Client: The target is an Mtc1 family protein: MATWTWRFEKSDGAETEPAVEPEEFTTQGDAESWLGEYWKPLLAGGAEQVRLFEDATEIYGPMSLKAAEEA

The starting antibody Fv is: VH: QVQLVQSGAEVKKPGASVKVSCKASGYTFTDFFMHWVRQAPGQGLEWMGNIYPEKGQTKYAPRLQDRVTMTRDTSTSTVYMELSSLRSEDTAVYYCARSDVGNPNNLAYWGQGTTVTVSS VL: DVVMTQSPLSLPVTLGQPASISCKSSQSLVSKSGGTELNWFQQRPGQSPRRLIYEVSNRSSGVPDRFSGSGSGTDFTLKISRVEAEDVGVYYCMQYWSIPPTFGQGTRLEIK

A model of the two together, with the target as the first chain:
């Protein structure tokens, strides 16, 4: 059973402590749903981008939490 | 404003390949997942896969993974979907769709669609 | 794959009357964080799909308030409080709780 985790970063890739307690997940879908629920407080607390890992393997990232487009 | 503009209609024979493009504008191309979804005539929607353009990481639907390839060109803000070994069942309209911030699977914005017809 | 089942598949409605579309999933769509990974899309004739509702009940920008979504777990509903002529089209639910994301078979809404 693989463990899915997020790495939280500043825009320059430096790791940062998230404002929301990080969790471990058993599926990619659960990890992505968590991010969808908490990305705003994570951004407000200083995390600017994230990377997704399955165990030690980076699956994707960096993915910016900062909005790039005008609503 | 977010815009996704796809390449034109294609007619192909069984066994050939097709490559559909999706040009993005109105946002930072590398910040958001791009997905491909297809719709056979008179049928519902089928997710094919996605790509994260920053490094080109991909995930494909298991039923298609042997035949589908997604790539991107960051200099032109364009995503490509190539489907090989075409069959008549691959006749469909192919859509690209972009995710929302913080939600890589949310399919918030859709291209106009590209009709691919596979006939003998 | 998570199977999404819509009913009805064909929905003739009188202008100005309410419409209700059901979507049921073969598995719970509630994530560990408590979010629910269910969207609704509208496809008008000859157009690409348009997201109406995300995460069960949130209207996308520009979607009229006559559209509402509700539900939990495995049972979800899209409601249109007063159907207008522009609402003609096919409506799809989609789960994205697990890969691959999957869609219901669609509900064709028509004016009778």
């Amino acid at each position: 059973m693989a463990t899915w985790t997020w790495r939280f970063e500043k825009s320059d890739g430096a790791e940062t402590e998230p404002a929301v307690e990080p969790e471990e997940f058993t599926t990619q879908g659960d990890a992505e749903s968590w991010l969808g629920e908490y990305w705003k407080p994570l951004l407000a607390g200083g995390a600017e981008q994230v990377r997704l890992f399955e165990d030690a393997t980076e699956i994707y990232g960096p993915m910016s939490l900062k909005a790039a487009e005008e609503a | 404003q977010v815009q996704l503009v796809q390449s034109g209609a294609e007619v192909k024979k069984p066994g050939a390949s097709v490559k559909v493009s999706c040009k993005a504008s109105g946002y930072t191309f590398t910040d958001f997942f791009m997905h491909w979804v297809r719709q056979a005539p008179g049928q519902g929607l089928e997710w094919m896969g996605n790509i994260y353009p920053e490094k080109g990481q991909t995930k494909y639907a298991p039923r298609l993974q042997d035949r589908v390839t997604m790539t991107r060109d960051t200099s032109t803000s364009t995503v490509y979907m190539e489907l090989s070994s075409l069959r008549s069942e691959d006749t469909a309209v192919y859509y690209c769709a972009r995710s929302d911030v913080g939600n890589p699977n949310n399919l918030a914005y859709w291209g106009q669609g590209t009709t691919v017809t596979v006939s003998s | 794959d998570v199977v999404m089942t819509q009913s009805p598949l064909s929905l003739p409605v009188t202008l100005g009357q309410p419409a209700s579309i059901s979507c049921k999933s073969s598995q719970s769509l509630v994530s560990k964080s408590g979010g629910t990974e269910l969207n609704w899309f509208q496809q008008r004739p000859g157009q690409s799909p348009r997201r109406l509702i995300y995460e069960v009940s949130n209207r996308s920008s520009g979607v009229p308030d006559r559209f509402s979504g509700s539900g939990s777990g495995t049972d979800f509903t899209l409601k249109i409080s007063r159907v207008e002529a522009e609402d003609v089209g096919v409506y799809y639910c989609m789960q994205y709780w697990s890969i691959p994301p999957t869609f219901g078979q669609g509900t064709r809404l028509e004016i009778k």

Consultant: Every structure and change in binding described here is predicted rather than measured.

Client: The first trial changes H:tyrosine 27 to phenylalanine and H:proline 104 to lysine, numbering sequentially along the heavy (H:) and light (L:) chains. What happens?

Consultant: H:Tyr27 in CDR-H1 grazes the target's Glu69, and H:Pro104 in CDR-H3 rests against its Glu32. The pair is expected to hurt badly. No reliable binding pose emerges, so contacts cannot explain why, though losing proline may loosen the loop.

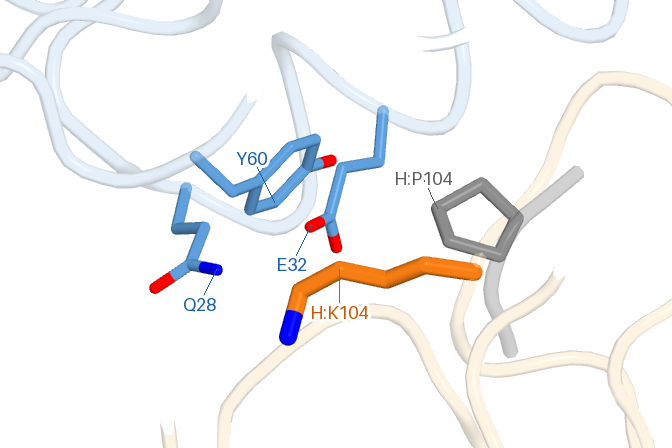
H:proline 104 to lysine is shown near Gln28, Glu32 and Tyr60, with the old side chain gray, the new one orange and target residues blue. Only one of the repeated predictions is pictured each time, with dashes for its possible hydrogen bonds; a bond that most other predictions lack is treated as absent in the text.

Client: What about H:tyrosine 52 to phenylalanine with H:lysine 55 to tyrosine, in CDR-H2?

Consultant: H:Tyr52 lies against target Pro62 and Met63 and hydrogen-bonds to the Pro62 backbone. H:Lys55 forms a salt bridge with target Glu58, close to the like-charged Arg51. This variant is expected to be a weaker binder. Its placement is uncertain; losing the salt bridge is a plausible cause, but the edits are not separated.

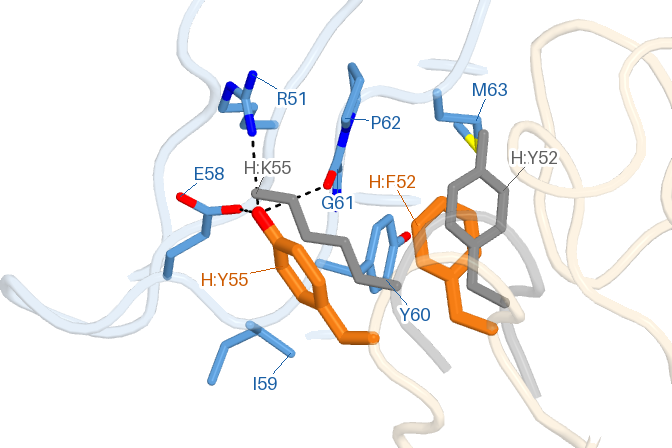
H:tyrosine 52 to phenylalanine and H:lysine 55 to tyrosine appear with target Arg51, Glu58, Pro62 and Met63.

Client: And H:aspartate 31 to glutamate?

Consultant: H:Asp31 in CDR-H1 brushes target Met63, Ser64 and Ala68. The edit is predicted to be neutral. Glutamate settles against Ser64, and H:Asn103 meets target Gly36, but a longer reach with the same charge apparently adds little.

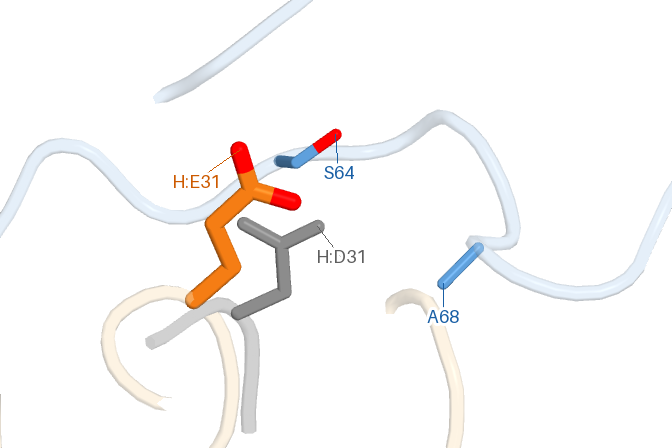
H:aspartate 31 to glutamate is drawn beside target Ser64 and Ala68.

Client: How does H:glutamate 54 to lysine fare with H:aspartate 100 to glutamine?

Consultant: H:Glu54 in CDR-H2 touches target Pro62, while H:Asp100 in CDR-H3 has no consistent partner. The calculation strongly favors the pair, and this becomes the parent sequence. H:Lys54 stays against Pro62 and adds a hydrogen bond to its backbone, H:Gln100 just reaches target Glu69, and H:Asn103 meets target Gly36. Removing two negative charges probably suits this acidic target, though neither edit can be credited alone.

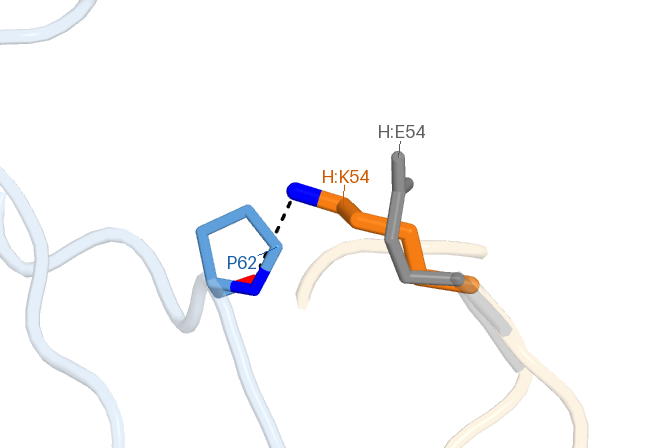
H:glutamate 54 to lysine is shown with target Pro62.

Client: From that parent sequence, what does H:tyrosine 52 to leucine do?

Consultant: The tyrosine here contacts target Gly61, Pro62 and Met63, still bonding to the Pro62 backbone. Leucine is expected to help, and it is carried forward. It nestles against target Tyr60, Gly61 and Met63, while H:Gln57 gains hydrogen bonds to Glu58 and the Gly61 backbone. H:Asp31 also meets target Ser64, although contacts with target Gly36 and Tyr38 lapse. A smaller hydrophobic side chain may let the loop seat better, making the tyrosine's hydrogen bond dispensable.

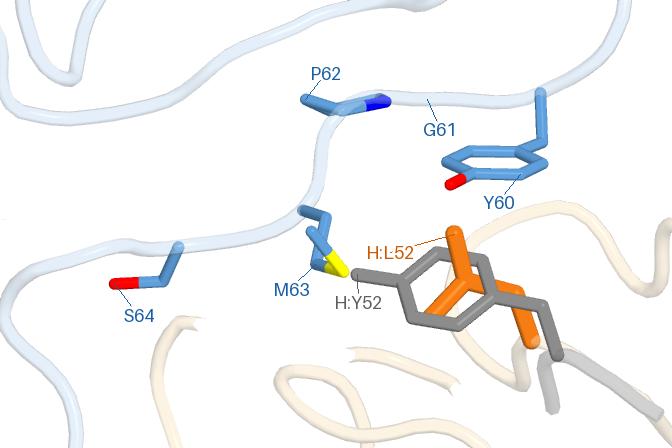
H:tyrosine 52 to leucine appears among target Tyr60, Gly61, Pro62 and Met63.

Client: What comes of H:tyrosine 109 to histidine plus L:tyrosine 54 to glutamine?

Consultant: H:Tyr109 in CDR-H3 leans on target Glu70 and hydrogen-bonds to it; L:Tyr54, in the framework, makes no lasting target contact. Predicted binding is about the same, so the parent sequence stays. Histidine only skims Glu70 and glutamine finds no partner, suggesting that this bond to Glu70 is worth little.

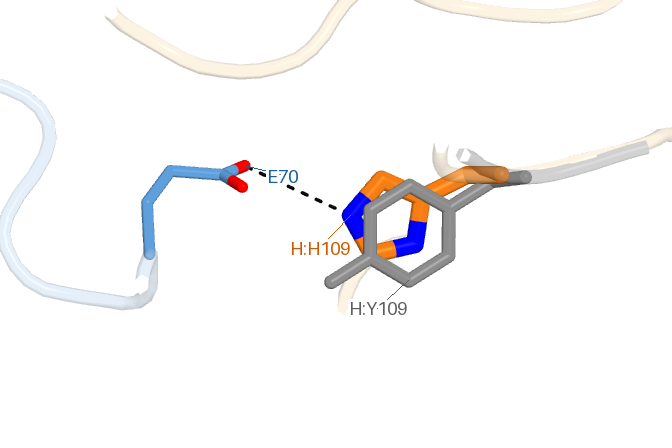
H:tyrosine 109 to histidine is drawn with target Glu70.

Client: And L:tryptophan 97 to leucine?

Consultant: L:Trp97 in CDR-L3 donates a hydrogen bond to target Asp30. The leucine variant is predicted to bind more tightly and becomes the parent sequence. Leucine sits against target Gly29, and L:Ile99 reaches Gln28, while H:Arg98 and H:Tyr109 lose their hold on target Glu70. Glycine leaves the helix surface open, and a compact hydrophobic residue may fit there better than a broad ring.

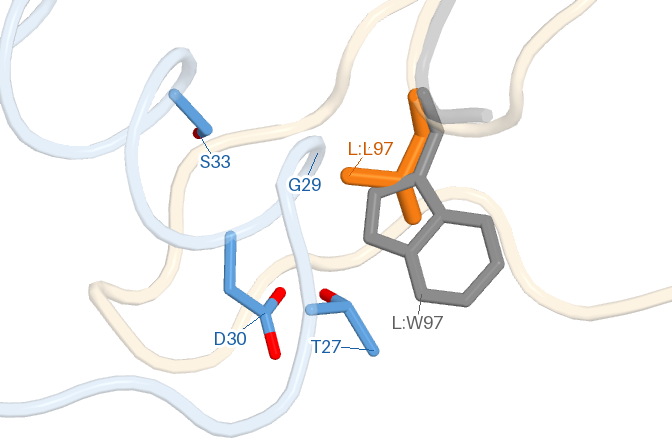
L:tryptophan 97 to leucine is shown near target Thr27, Gly29, Asp30 and Ser33.

Client: What does H:glycine 102 to tyrosine do?

Consultant: H:Gly102 in CDR-H3 makes a backbone-to-backbone hydrogen bond with target Gly36. The edit is predicted to be strongly deleterious. Tyrosine contacts target Trp39, but the Gly36 bond goes, H:Val101 loses Trp39, and contacts with target Met63 and Ser64 are lost, despite a new one with Ala67. The ring probably disrupts a closely fitting loop.

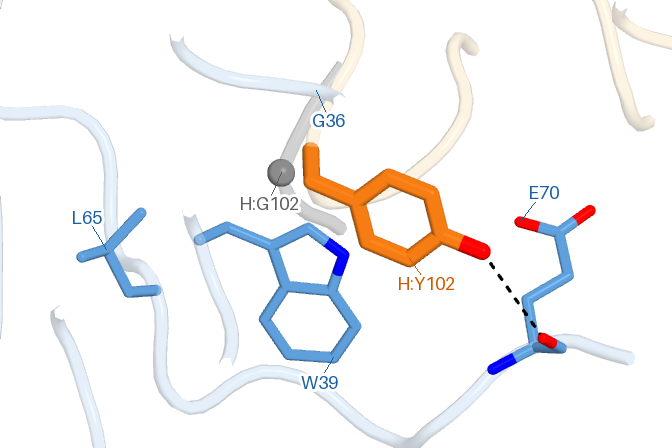
H:glycine 102 to tyrosine appears with target Gly36, Trp39 and Leu65.

Client: How about H:glycine 102 to aspartate with H:tyrosine 109 to asparagine?

Consultant: The glycine has its bond to target Gly36, and H:Tyr109 now lacks a stable target contact. This trial is heavily disfavored by the calculation. Aspartate keeps the backbone bond and touches target Trp39, asparagine engages nothing, and H:Val101 loses target Ala67. Keeping that bond is evidently not enough. Position 102 may need glycine's size or flexibility, though the other edit could contribute.

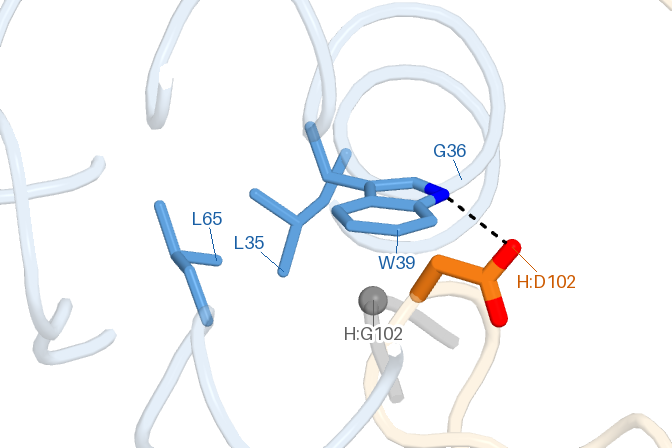
H:glycine 102 to aspartate is drawn among target Leu35, Gly36, Trp39 and Leu65.

Client: What happens with H:glutamine 57 to methionine and L:lysine 32 to asparagine?

Consultant: H:Gln57 lies on target Tyr60 and bonds to Glu58 and the Gly61 backbone. L:Lys32 in CDR-L1 forms a salt bridge with target Glu23, bonds to the Glu24 backbone and touches Phe25 and Asp30, its own backbone bonding to Asp30. The result is expected to be a much weaker binder. Methionine retains only Tyr60, and asparagine only Asp30, where it adds a hydrogen bond. Lost polar links at either site, or both, are the likely cause.

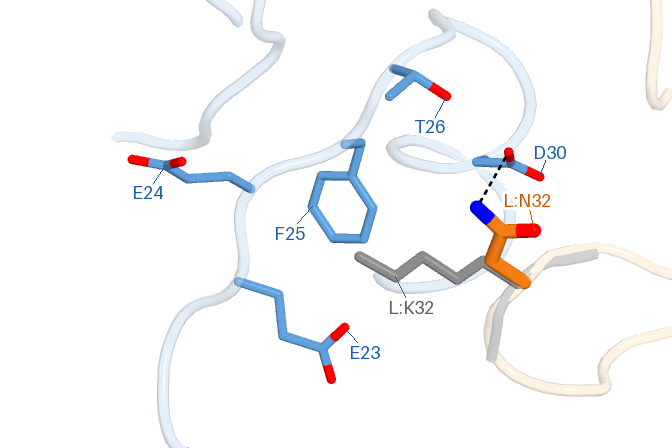
L:lysine 32 to asparagine is shown with target Glu23, Glu24, Phe25 and Asp30.

Client: And H:arginine 98 to tyrosine with L:lysine 32 to arginine?

Consultant: H:Arg98 in CDR-H3 makes only glancing contact with target Ala68, while L:Lys32 holds target Glu23, Glu24, Phe25 and Asp30. Together the edits are predicted to be beneficial, and both enter the parent sequence. H:Tyr98 rests on target Glu69 and hydrogen-bonds to it. L:Arg32 preserves lysine's polar links, though not the Phe25 contact. Elsewhere H:Phe32 meets target Ser64 and H:Asn103 meets target Glu32, while H:Gly102 loses its backbone bond. The new grip on Glu69 may explain the gain, but neither edit is tested alone.

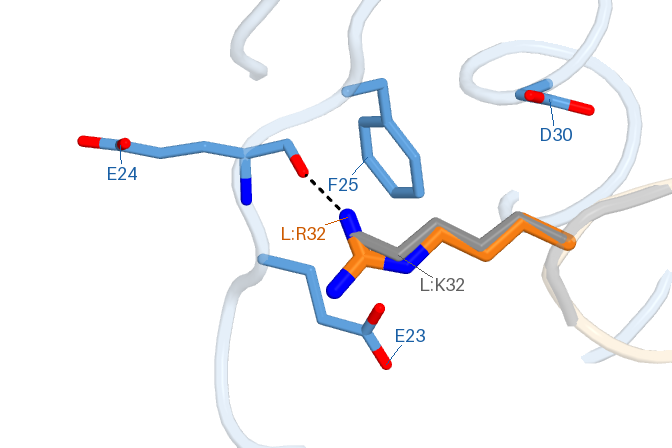
L:lysine 32 to arginine appears beside target Glu23, Glu24, Phe25 and Asp30.

Client: What about H:glutamine 100 to aspartate with L:arginine 32 to isoleucine?

Consultant: H:Gln100 now hydrogen-bonds to target Glu69, and L:Arg32 engages target Glu23, Glu24 and Asp30. This variant is predicted to bind more weakly. Aspartate has no steady partner; isoleucine touches target Phe25 and Asp30 and keeps the backbone bond to Asp30, but loses Glu23 and Glu24. Both edits make the binder more negative near target glutamates, which probably counts against them.

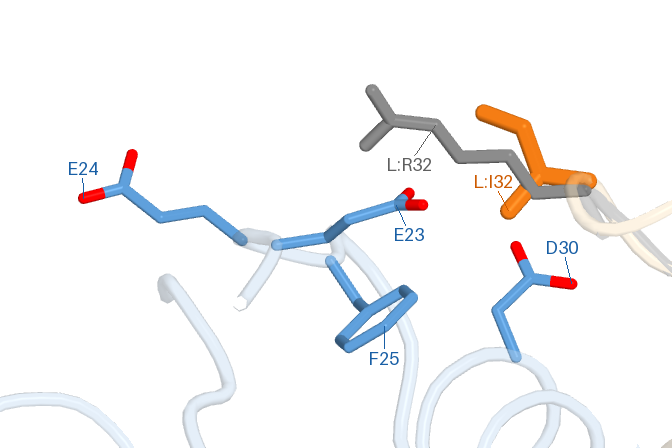
L:arginine 32 to isoleucine is drawn with target Glu23, Glu24, Phe25 and Asp30.

Client: How do H:glycine 102 to asparagine and L:glycine 35 to histidine fare?

Consultant: H:Gly102 now lightly contacts target Leu35, Gly36, Trp39 and Met63, and L:Gly35 in CDR-L1 grazes target Ser33. The combination is expected to hurt greatly. Asparagine only brushes target Glu32, Gly36 and Trp39. Histidine touches and hydrogen-bonds to target Glu37, but neighboring binder residues lose contacts with target Glu32, Met63 and Trp34. Either edit may crowd its loop, although every replacement of H:Gly102 so far is consistent with little room there.

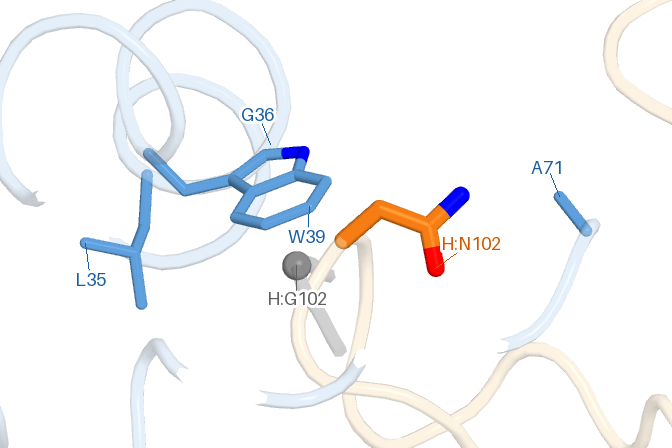
H:glycine 102 to asparagine is shown near target Leu35, Gly36 and Trp39.

Client: And H:asparagine 103 to histidine?

Consultant: H:Asn103 in CDR-H3 sits against target Glu32. The calculation has no real preference, and the parent sequence stands. Histidine makes the same contact, so this position seems to accept either polar side chain.

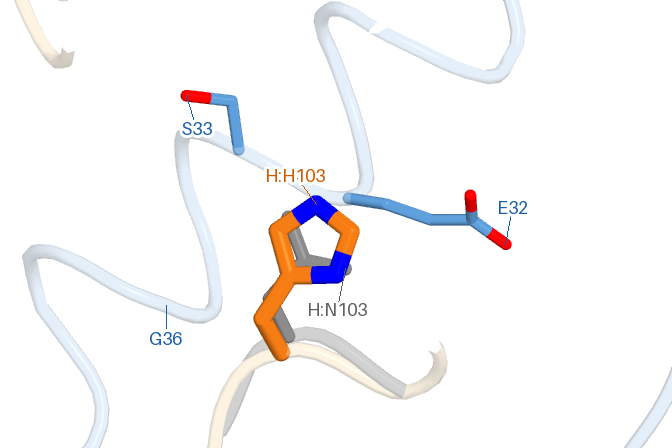
H:asparagine 103 to histidine appears with target Glu32, Ser33 and Gly36.

Client: What comes of H:glutamine 57 to glutamate with H:proline 104 to threonine?

Consultant: H:Gln57 engages target Glu58, Tyr60 and Gly61, while H:Pro104 lies against target Glu32 and Met63. The pair is predicted to be highly deleterious. Glutamate keeps Tyr60 and Gly61 but faces Glu58 with a like charge in place of a hydrogen bond. Threonine keeps proline's contacts and adds a bond to Glu32, yet H:Leu52 loses Gly61 and H:Asn103 loses Glu32. Charge repulsion, a less rigid CDR-H3, or both could be responsible.

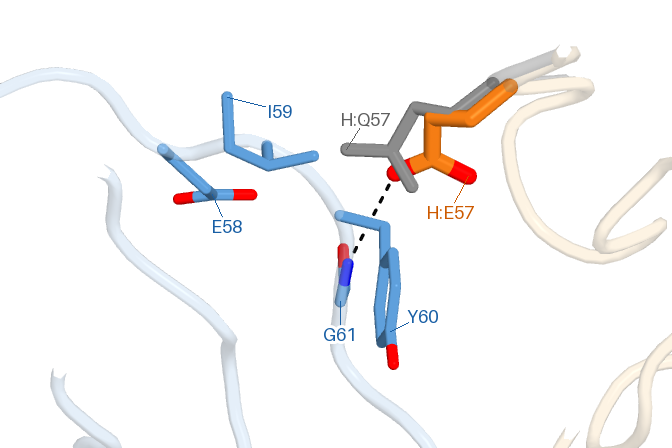
H:glutamine 57 to glutamate is drawn beside target Glu58, Tyr60 and Gly61.

Client: Which design ranks best overall?

Consultant: The one carrying H:Leu52, H:Lys54, H:Tyr98, H:Gln100, L:Arg32 and L:Leu97. It is expected to be a much stronger binder than the start, and its interface is confidently modelled: VH: QVQLVQSGAEVKKPGASVKVSCKASGYTFTDFFMHWVRQAPGQGLEWMGNILPKKGQTKYAPRLQDRVTMTRDTSTSTVYMELSSLRSEDTAVYYCAYSQVGNPNNLAYWGQGTTVTVSS VL: DVVMTQSPLSLPVTLGQPASISCKSSQSLVSRSGGTELNWFQQRPGQSPRRLIYEVSNRSSGVPDRFSGSGSGTDFTLKISRVEAEDVGVYYCMQYLSIPPTFGQGTRLEIK

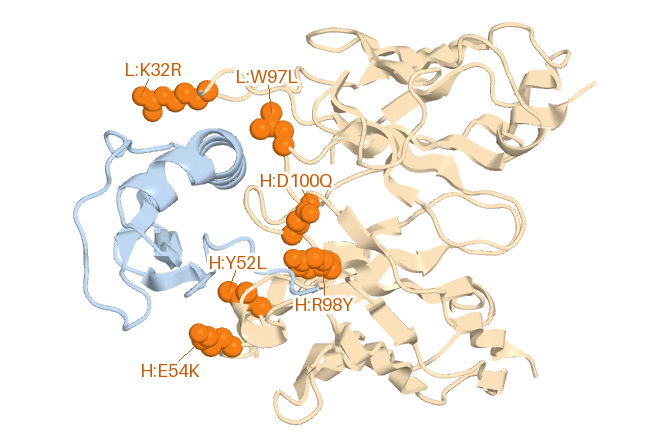
The whole final complex shows the target in pale blue and the binder in pale orange, with side chains that differ from the start as orange spheres.

Client: So what does this target want from a binder?

Consultant: The predictions favor positive or neutral hydrogen-bond donors facing its acidic residues: L:Arg32 or lysine at Glu23, H:Lys55 and H:Gln57 at Glu58, and H:Tyr98 and H:Gln100 at Glu69. They also favor compact hydrophobic side chains at two sites, H:Leu52 by target Tyr60 and L:Leu97 near target Gly29, even at the cost of a hydrogen bond. H:Phe33 on target Tyr60 and Met63, H:Val101 on target Trp39, Leu65 and Ala67, and H:Asn105 bonding to target Glu32 also support the modelled interface, though no trial varies them.

The predictions argue most clearly for keeping H:Gly102. With less certainty, since the evidence comes from paired edits, they favor keeping H:Pro104 and the positive charge of L:Arg32, and avoiding acidic side chains at heavy-chain positions 54, 57 and 100.